Nanobody variants against Streptomyces NifU

The site on the Streptomyces nitrogen fixation protein NifU posed a problem of mixed chemistry. Its helices and loops placed nonpolar side chains among histidines and many acidic residues, so covering it meant displacing water from both greasy and charged groups.

Target sequence: MPWDDEQARTRVARTEELLTGLDSLPDGLAAARAQAALEALVALYGECLARVVDLAGATGGEQGAGLLRRLAEDELIGHLLLVHDLHPDPVPVRARRAVRELAEELSARGADLEVLELTDTAVRVRLTGGGCGCAAGSPELEQLVREGIAHRAPELERVTVETAPAAPARPLIPVDALLKGVRAPDPVLSARESG

Starting nanobody (VHH) sequence: QVQLVESGGALVQPGGSLRLSCAASGRILSIVSYRWYRQAPGKEREWVAYISTRRYKPLYEDSVKGRFTISRDDARNTVYLQMNSLKPEDTAVYYCAALELTFLGSKEYWGQGTQVTVSS

Structure prediction before any mutation:
């Protein structure tokens, strides 16, 4: 039976736990052999995947390109293509997708992410805000951003994260009546993003 | 979970050669790339070289092209930086970094660095 996306994420998490457990084996020779066997299996299935990509390309035209696009759009398949250097999308396309996904996640934490520069080899972003007080740590958010971009575009040679505090609240409309309604910030950040 | 240990840094004369090593241990199956960086005193850390674990395609910063070679020994889980025709401006602490990429996320690991000094 095929897994749904939630089951797939659960099975991936379990797989990573098992792989981490290999580091704890007391017999170093057994651990090394298990790792070599796993590397061999990964390479074998990677070659199978490469042949699938080649066959899709051999179909040609929009039908073949459409299939590859659909494979790459699937979360699990797209990641597998990426780790085997078979992803059809260019680095800048994948990087921009990563920034968009990060921006959605960061808005729930009161932070904002803006692309300042994006090339085939570099990305520069500005991280603003994160003023919840308990999670305003700039180093943790910077690392989250850096890792999220690398997750989609590991080929980027330079990932620069500039940080800035949240801008002070200012009236966007110069109307004194609005100043009477100014309150401590509440979560008007469209609290529906995690629904 | 991943540990990186650099070695091979030394004092050499201009025109000399050195080979740096970066030994990786721990959960390395998900490592997709290794990089060398360097940081001279008072300067920002800069990228030097890159190698993919999947395609073995090396990339270099322009000032080291033709003089430095990055390579991997899969059996020893070790990445090397062969540095030839060394110049005083190559003086820096050299760092190895590894990028882990899994379906659930990515993470960078860094070594402690090894000092290279090029001086007459």
């Amino acid at each position: 039976m095929p897994w749904d996306d939630e089951q797939a994420r659960t099975r991936v998490a379990r797989t990573e736990e098992l792989l981490t457990g290999l580091d704890s084996l007391p017999d170093g020779l057994a651990a090394a052999r298990a790792q070599a066997a796993l590397e061999a299996l990964v390479a074998l299935y990677g070659e199978c995947l490469a042949r699938v990509v080649d066959l899709a390309g051999a179909t040609g035209g929009e039908q073949g390109a459409g299939l590859l696009r659909r494979l790459a759009e699937d979360e699990l398949i797209g990641h597998l293509l990426l780790v085997h250097d078979l992803h059809p999308d260019p680095v800048p396309v994948r990087a921009r997708r990563a920034v968009r996904e990060l921006a959605e996640e960061l808005s729930a934490r009161g932070a904002d992410l803006e692309v300042l520069e994006l090339t085939d080899t570099a990305v520069r972003v500005r991280l603003t805000g994160g003023g919840c007080g308990c999670a305003a740590g700039s180093p943790e958010l910077e690392q989250l951003v850096r890792e999220g971009i690398a997750h989609r575009a590991p080929e980027l040679e330079r990932v620069t994260v500039e940080t800035a505090p949240a801008a002070p609240a200012r009236p966007l409309i110069p109307v004194d009546a609005l100043l009477k309604g100014v309150r401590a910030p509440d979560p008007v950040l469209s609290a529906r993003e995690s629904g | 979970q991943v540990q990186l240990v650099e070695s091979g840094g030394a004092l050499v004369q201009p025109g000399g050669s050195l080979r740096l090593s970066c030994a990786a241990s721990g959960r390395i199956l998900s490592i997709v790339s290794y990089r060398w960086y360097r940081q001279a005193p008072g300067k920002e850390r800069e990228w030097v070289a890159y190698i993919s674990t999947r395609r073995y395609k090396p990339l270099y910063e322009d000032s080291v092209k033709g003089r430095f070679t990055i390579s991997r020994d899969d059996a020893r889980n070790t990445v090397y930086l062969q540095m030839n025709s060394l110049k005083p401006e190559d003086t820096a602490v050299y760092y190895c970094a590894a990028l882990e990429l899994t379906f659930l996320g990515s993470k960078e690991y860094w070594g402690q660095g090894t000092q290279v000094t090029v001086s007459s």

All structures were predicted, and each effect reflects a computed assessment of the interface, not a measurement. Numbering is sequential along each chain, without an antibody scheme. Mutations were all in the binder, and each variant was compared with the parent sequence, the best design up to that point.

Variant 1. F103T/L104F, in CDR3, was expected to reduce affinity. Binder F103 had packed against target R9, V12, E75, L76 and H79, and binder L104 against target V12, A13 and E16. The variant could not be placed reliably, suggesting that a ring at 104 did not replace the one removed from 103.

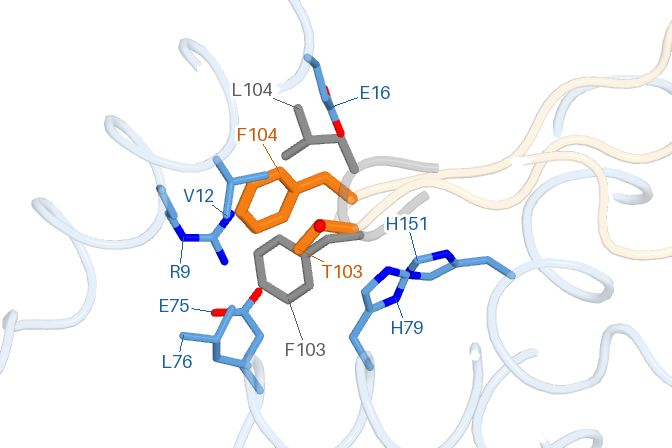
F103T/L104F near target V12, E16, L76 and H79, with old side chains gray, new ones orange and target residues blue. Only one of the repeated predictions is pictured each time, with dashes for its possible hydrogen bonds; only those that persist from model to model count as bonds in the text.

Variant 2. With T53N/L59D/S106L, the modelled interaction got stronger. In CDR3, S106 had hydrogen-bonded to the backbone of target E147, whereas leucine packed against that residue. The two CDR2 positions made little contact before or after, while binder R35 gained a salt bridge to target E157. No single mutation could be credited, and all three entered the parent sequence.

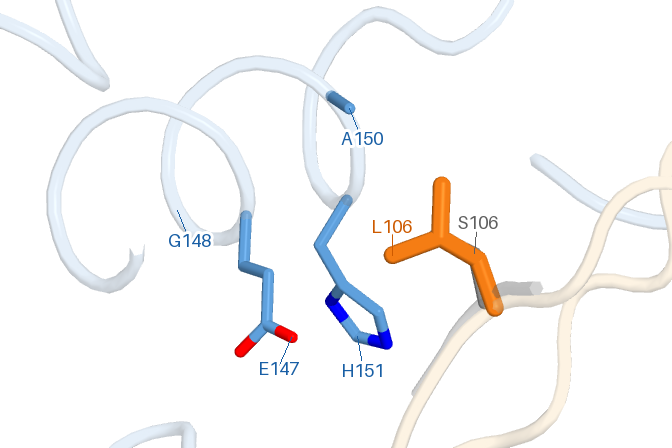
S106L beside target E147, A150 and H151.

Variant 3. R27Y/S52D/R55Y made the modelled interaction much weaker. In CDR1, R27 had hydrogen-bonded to target T20; the tyrosine lay against target Q35 and E39 in a shifted pose. In CDR2, S52 and R55 had both engaged target D85, and neither replacement held a steady contact. Aspartate at 52 may have been repelled by that carboxylate.

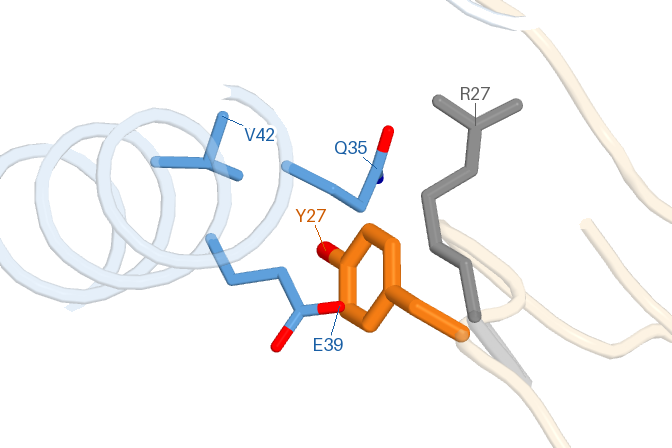
R27Y near target Q35, E39 and V42, with the old binder overlaid on the new pose.

Variant 4. R27F/S52R/L99W was expected to reduce affinity sharply. The mutations, one per CDR, removed the side chains that had hydrogen-bonded to target T20 and D85 and enlarged the one resting on target P154. No dependable binding mode emerged, so lost polar contacts and crowding both remained possible causes.

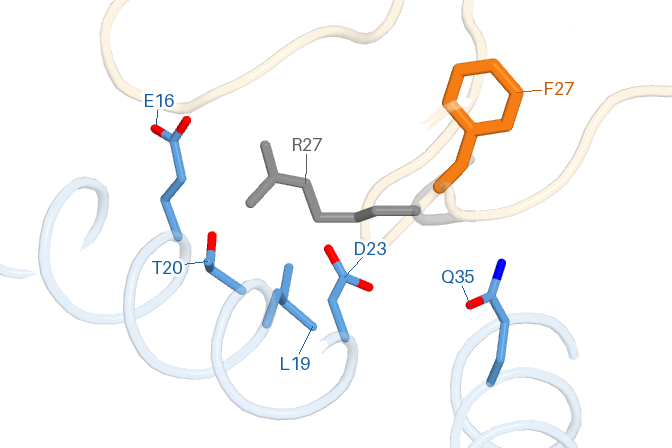
R27F overlaid on the parent pose, near target L19, T20 and D23.

Variant 5. For L29F/F103D/L104P, the modelled interaction became far weaker. Binder L29, in CDR1, had rested on target L38, E39 and V42. The new geometry was uncertain, but aspartate at 103 would put a negative charge near target E75 and L76, and proline could have distorted CDR3.

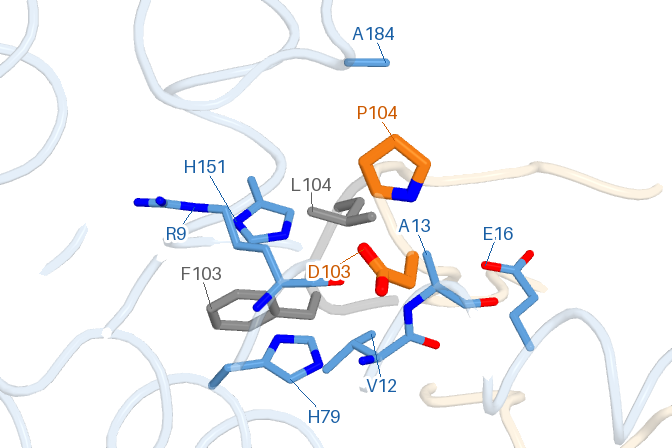
F103D/L104P overlaid on the parent pose, near target R9, V12, A13 and H79.

Variant 6. L29R/Y50K brought a large drop in predicted affinity. Binder L29 had covered a partly nonpolar helical patch, and Y50 in CDR2 had packed against target E155. The variant found no well-defined position. Positive charge near target acids apparently did not compensate for replacing these packing side chains.

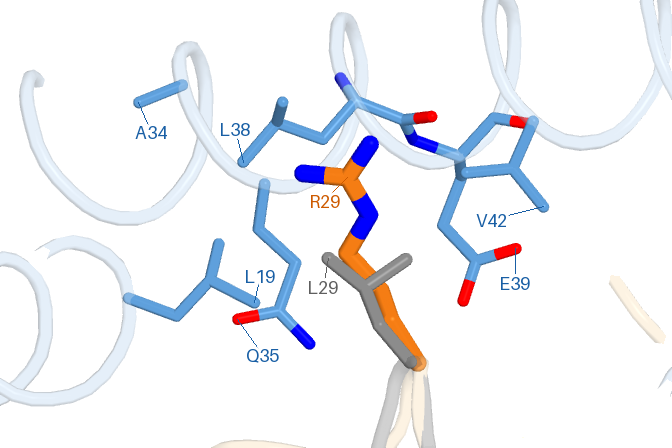
L29R overlaid on the parent pose, near target L38, E39 and V42.

Variant 7. R55L/G105P greatly weakened the modelled interaction. Binder R55 had lain along target D85 and L86, while G105 in CDR3 only grazed target H151. Leucine removed a positive charge beside an acid, and proline restricted a flexible backbone. Either might explain why the complex was no longer predicted with confidence.

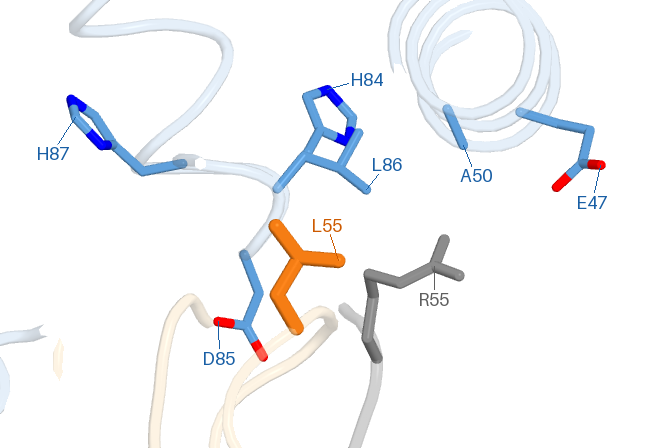
R55L overlaid on the parent pose, near target D85, L86 and H87.

Variant 8. R27L/L29R/L106R was expected to reduce affinity. The binder shifted: its L27 met target E39, its R29 had no steady partner, and its R106 hydrogen-bonded to the backbone of target P154. Binder R35 lost its own bond to that backbone, and binder S52 its bond to target D85, so the new contacts seemed a poor trade.

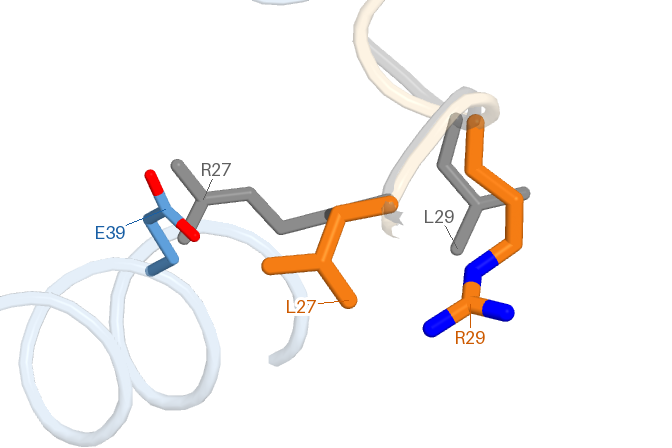
R27L/L29R near target E39, with the old binder overlaid on the new pose.

Variant 9. L101Y alone made the modelled interaction far weaker. This CDR3 leucine had nestled against target H79, L82 and H151. Tyrosine is longer, more rigid and tipped with a hydroxyl, and probably fitted that space poorly, although no trustworthy pose was available to confirm this.

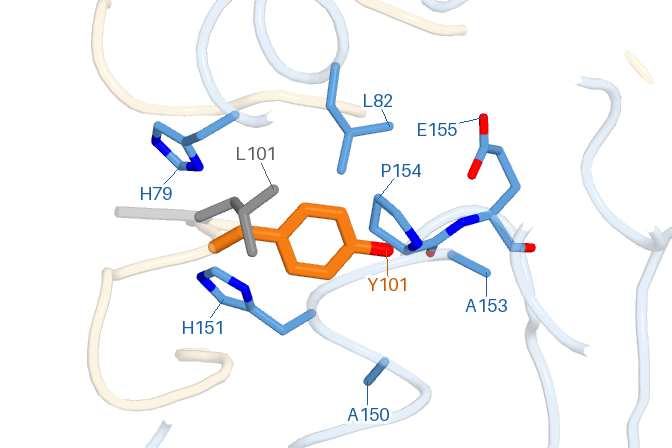
L101Y overlaid on the parent pose, near target H79, L82 and H151.

Variant 10. The single mutation F103L was expected to reduce affinity greatly. The phenyl ring had reached from target V12 across to L76 and H79, and with leucine the binder's placement became uncertain. Hydrophobicity alone appeared insufficient, pointing to a need for the ring's size or flat face.

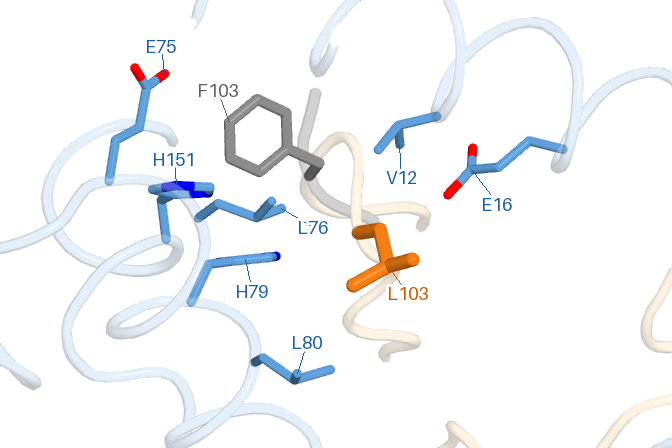
F103L among target V12, L76, H79 and L80.

Variant 11. S33H, in CDR1, was expected to enhance affinity. Neither side chain contacted the target steadily, so the effect was presumably indirect. Binder I28 gained packing against target L19 and L38 and a backbone hydrogen bond to target E39, although binder R35 lost its salt bridge. H33 joined the parent sequence.

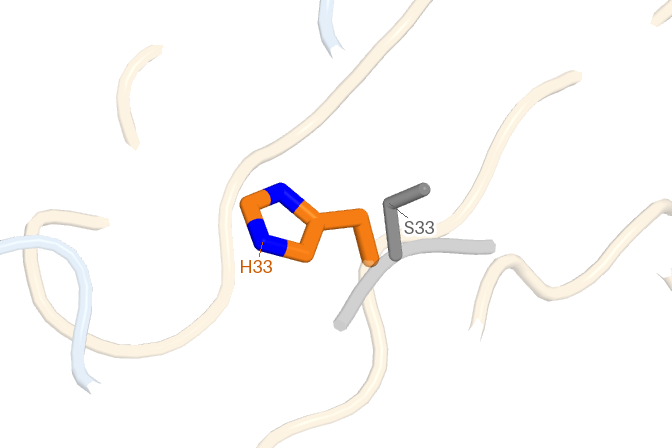
S33H, with no target residue close enough to be drawn.

Variant 12. With R35K/S52G, the modelled interaction got much weaker. R35, in CDR1, had hydrogen-bonded to the backbone of target P154, E155 and L156. Lysine formed a salt bridge with target E157 but kept none of those bonds, and glycine gave up the bond to target D85. Retaining the charge seemed not to offset these combined losses.

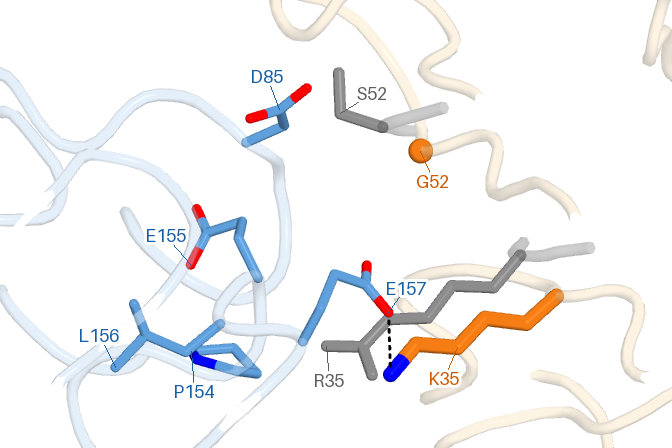
R35K/S52G near target D85, P154, L156 and E157.

Variant 13. N53S/L99S/L101P lowered predicted affinity steeply. Binder N53, by then hydrogen-bonded to the backbone of target V83, lost that bond as serine. Binder L101 had packed against target H79, L82, V83 and H151, whereas proline merely brushed V83, and binder S99 had no lasting contact. The pose moved, plausibly because CDR3 had lost nonpolar support.

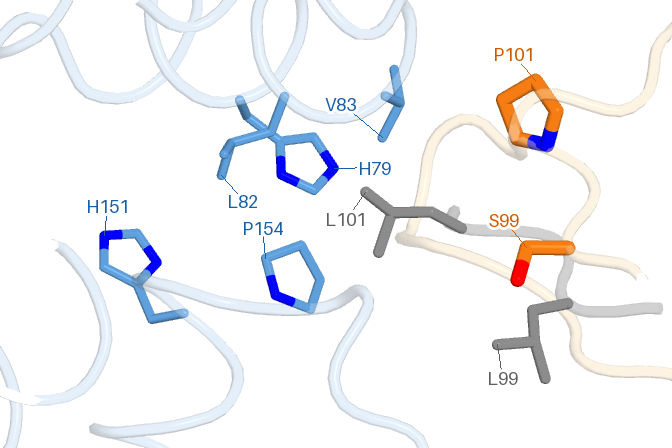
L99S/L101P near target H79, L82, V83 and P154.

Variant 14. D59L/G105T strengthened the modelled interaction. Binder D59 had hardly reached target D120 and T121, while the restored leucine packed against target T121 and E155. Binder T105 only skimmed target E16 and H151. Better packing and less charge repulsion at 59 offered a likely explanation, though neither mutation was isolated. Both passed into the parent sequence.

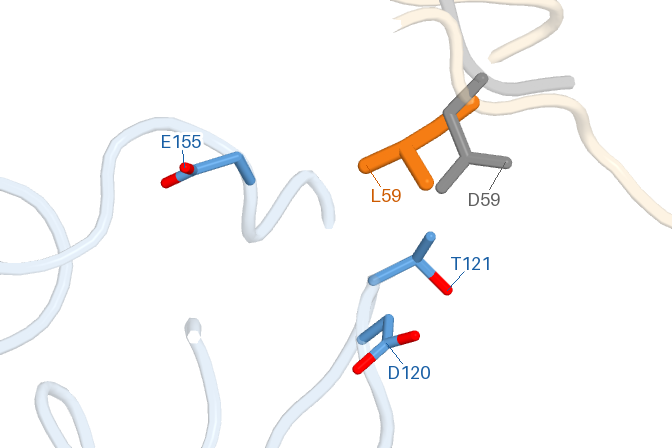
D59L beside target D120, T121 and E155.

Variant 15. L101F/L104H was expected to reduce affinity by a wide margin. Binder F101 added contacts with target H79 and P154, and binder H104 gained a hydrogen bond to target E16 while leaving target A13. These local changes did not explain the result. Binder I28, however, lost its hold on target L38 and E39, hinting that the rings were accommodated at CDR1's expense.

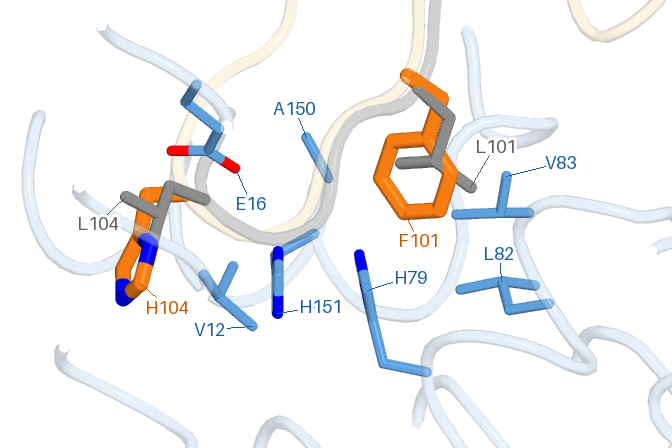
L101F/L104H among target V12, E16, H79, L82 and H151.

Variant 16. I31L/H33S/N53S left the modelled interaction essentially unchanged. In CDR1, residue 31 moved from target V83 to V42 and H84, while binder residue 53 lost its bond to the target V83 backbone. Reversing S33H carried no evident cost here, perhaps because the other mutations compensated. The parent sequence was retained.

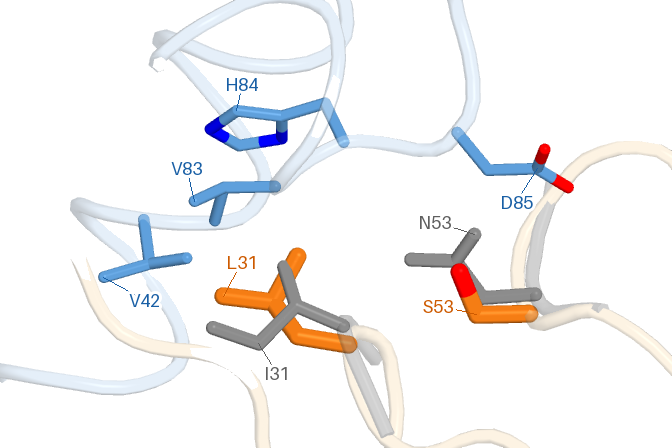
I31L/N53S near target V42, V83, H84 and D85.

Variant 17. After L29N/R35I/L106M, the modelled interaction was far weaker. Binder L29 had bonded through its backbone to target E39, and binder L106 had rested on target A150. Isoleucine could not reproduce the arginine's hydrogen bonds to target P154 and L156, a plausible cause, but the variant gave no reliable structure to inspect.

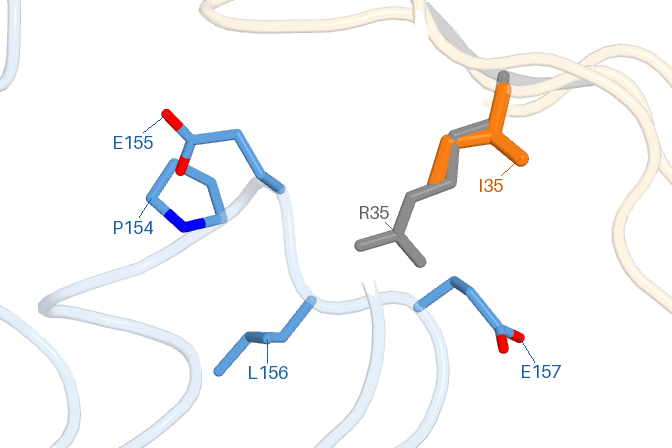
R35I overlaid on the parent pose, near target P154, E155, L156 and E157.

The best design overall was variant 14, with a far stronger modelled interaction than the start and a confidently predicted interface. It carried S33H/T53N/G105T/S106L, position 59 having returned to leucine.

Final sequence: QVQLVESGGALVQPGGSLRLSCAASGRILSIVHYRWYRQAPGKEREWVAYISNRRYKPLYEDSVKGRFTISRDDARNTVYLQMNSLKPEDTAVYYCAALELTFLTLKEYWGQGTQVTVSS

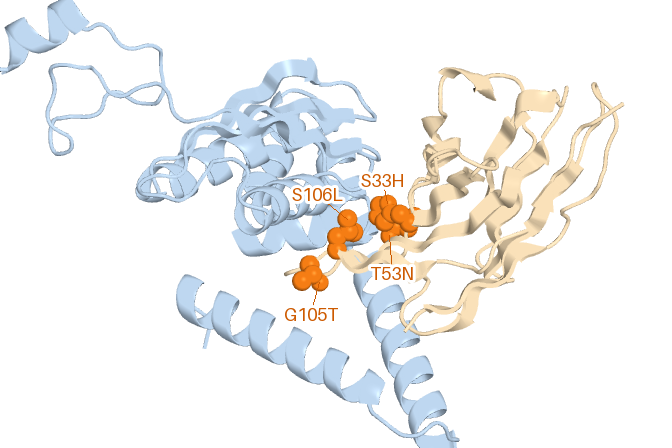
The final complex, with the target pale blue, the binder pale orange and side chains that differ from the start as orange spheres.

For this target, the predictions favored a closely fitted nonpolar CDR3, with leucine at 101 against target L82, V83 and H151, and phenylalanine at 103 against target V12, L76 and H79. Single mutations supported both preferences, as well as an indirect, context-dependent benefit from binder H33.

On the less direct evidence of combined mutations, they favored binder R35 for the backbone around target P154, binder S52 and R55 for target D85, and binder R27 near target D23, with leucines at binder positions 29, 59, 104 and 106. They disfavored aromatic residues at 101, smaller ones at 103, prolines at the tested CDR3 positions, and replacing the arginines at 27, 35 and 55.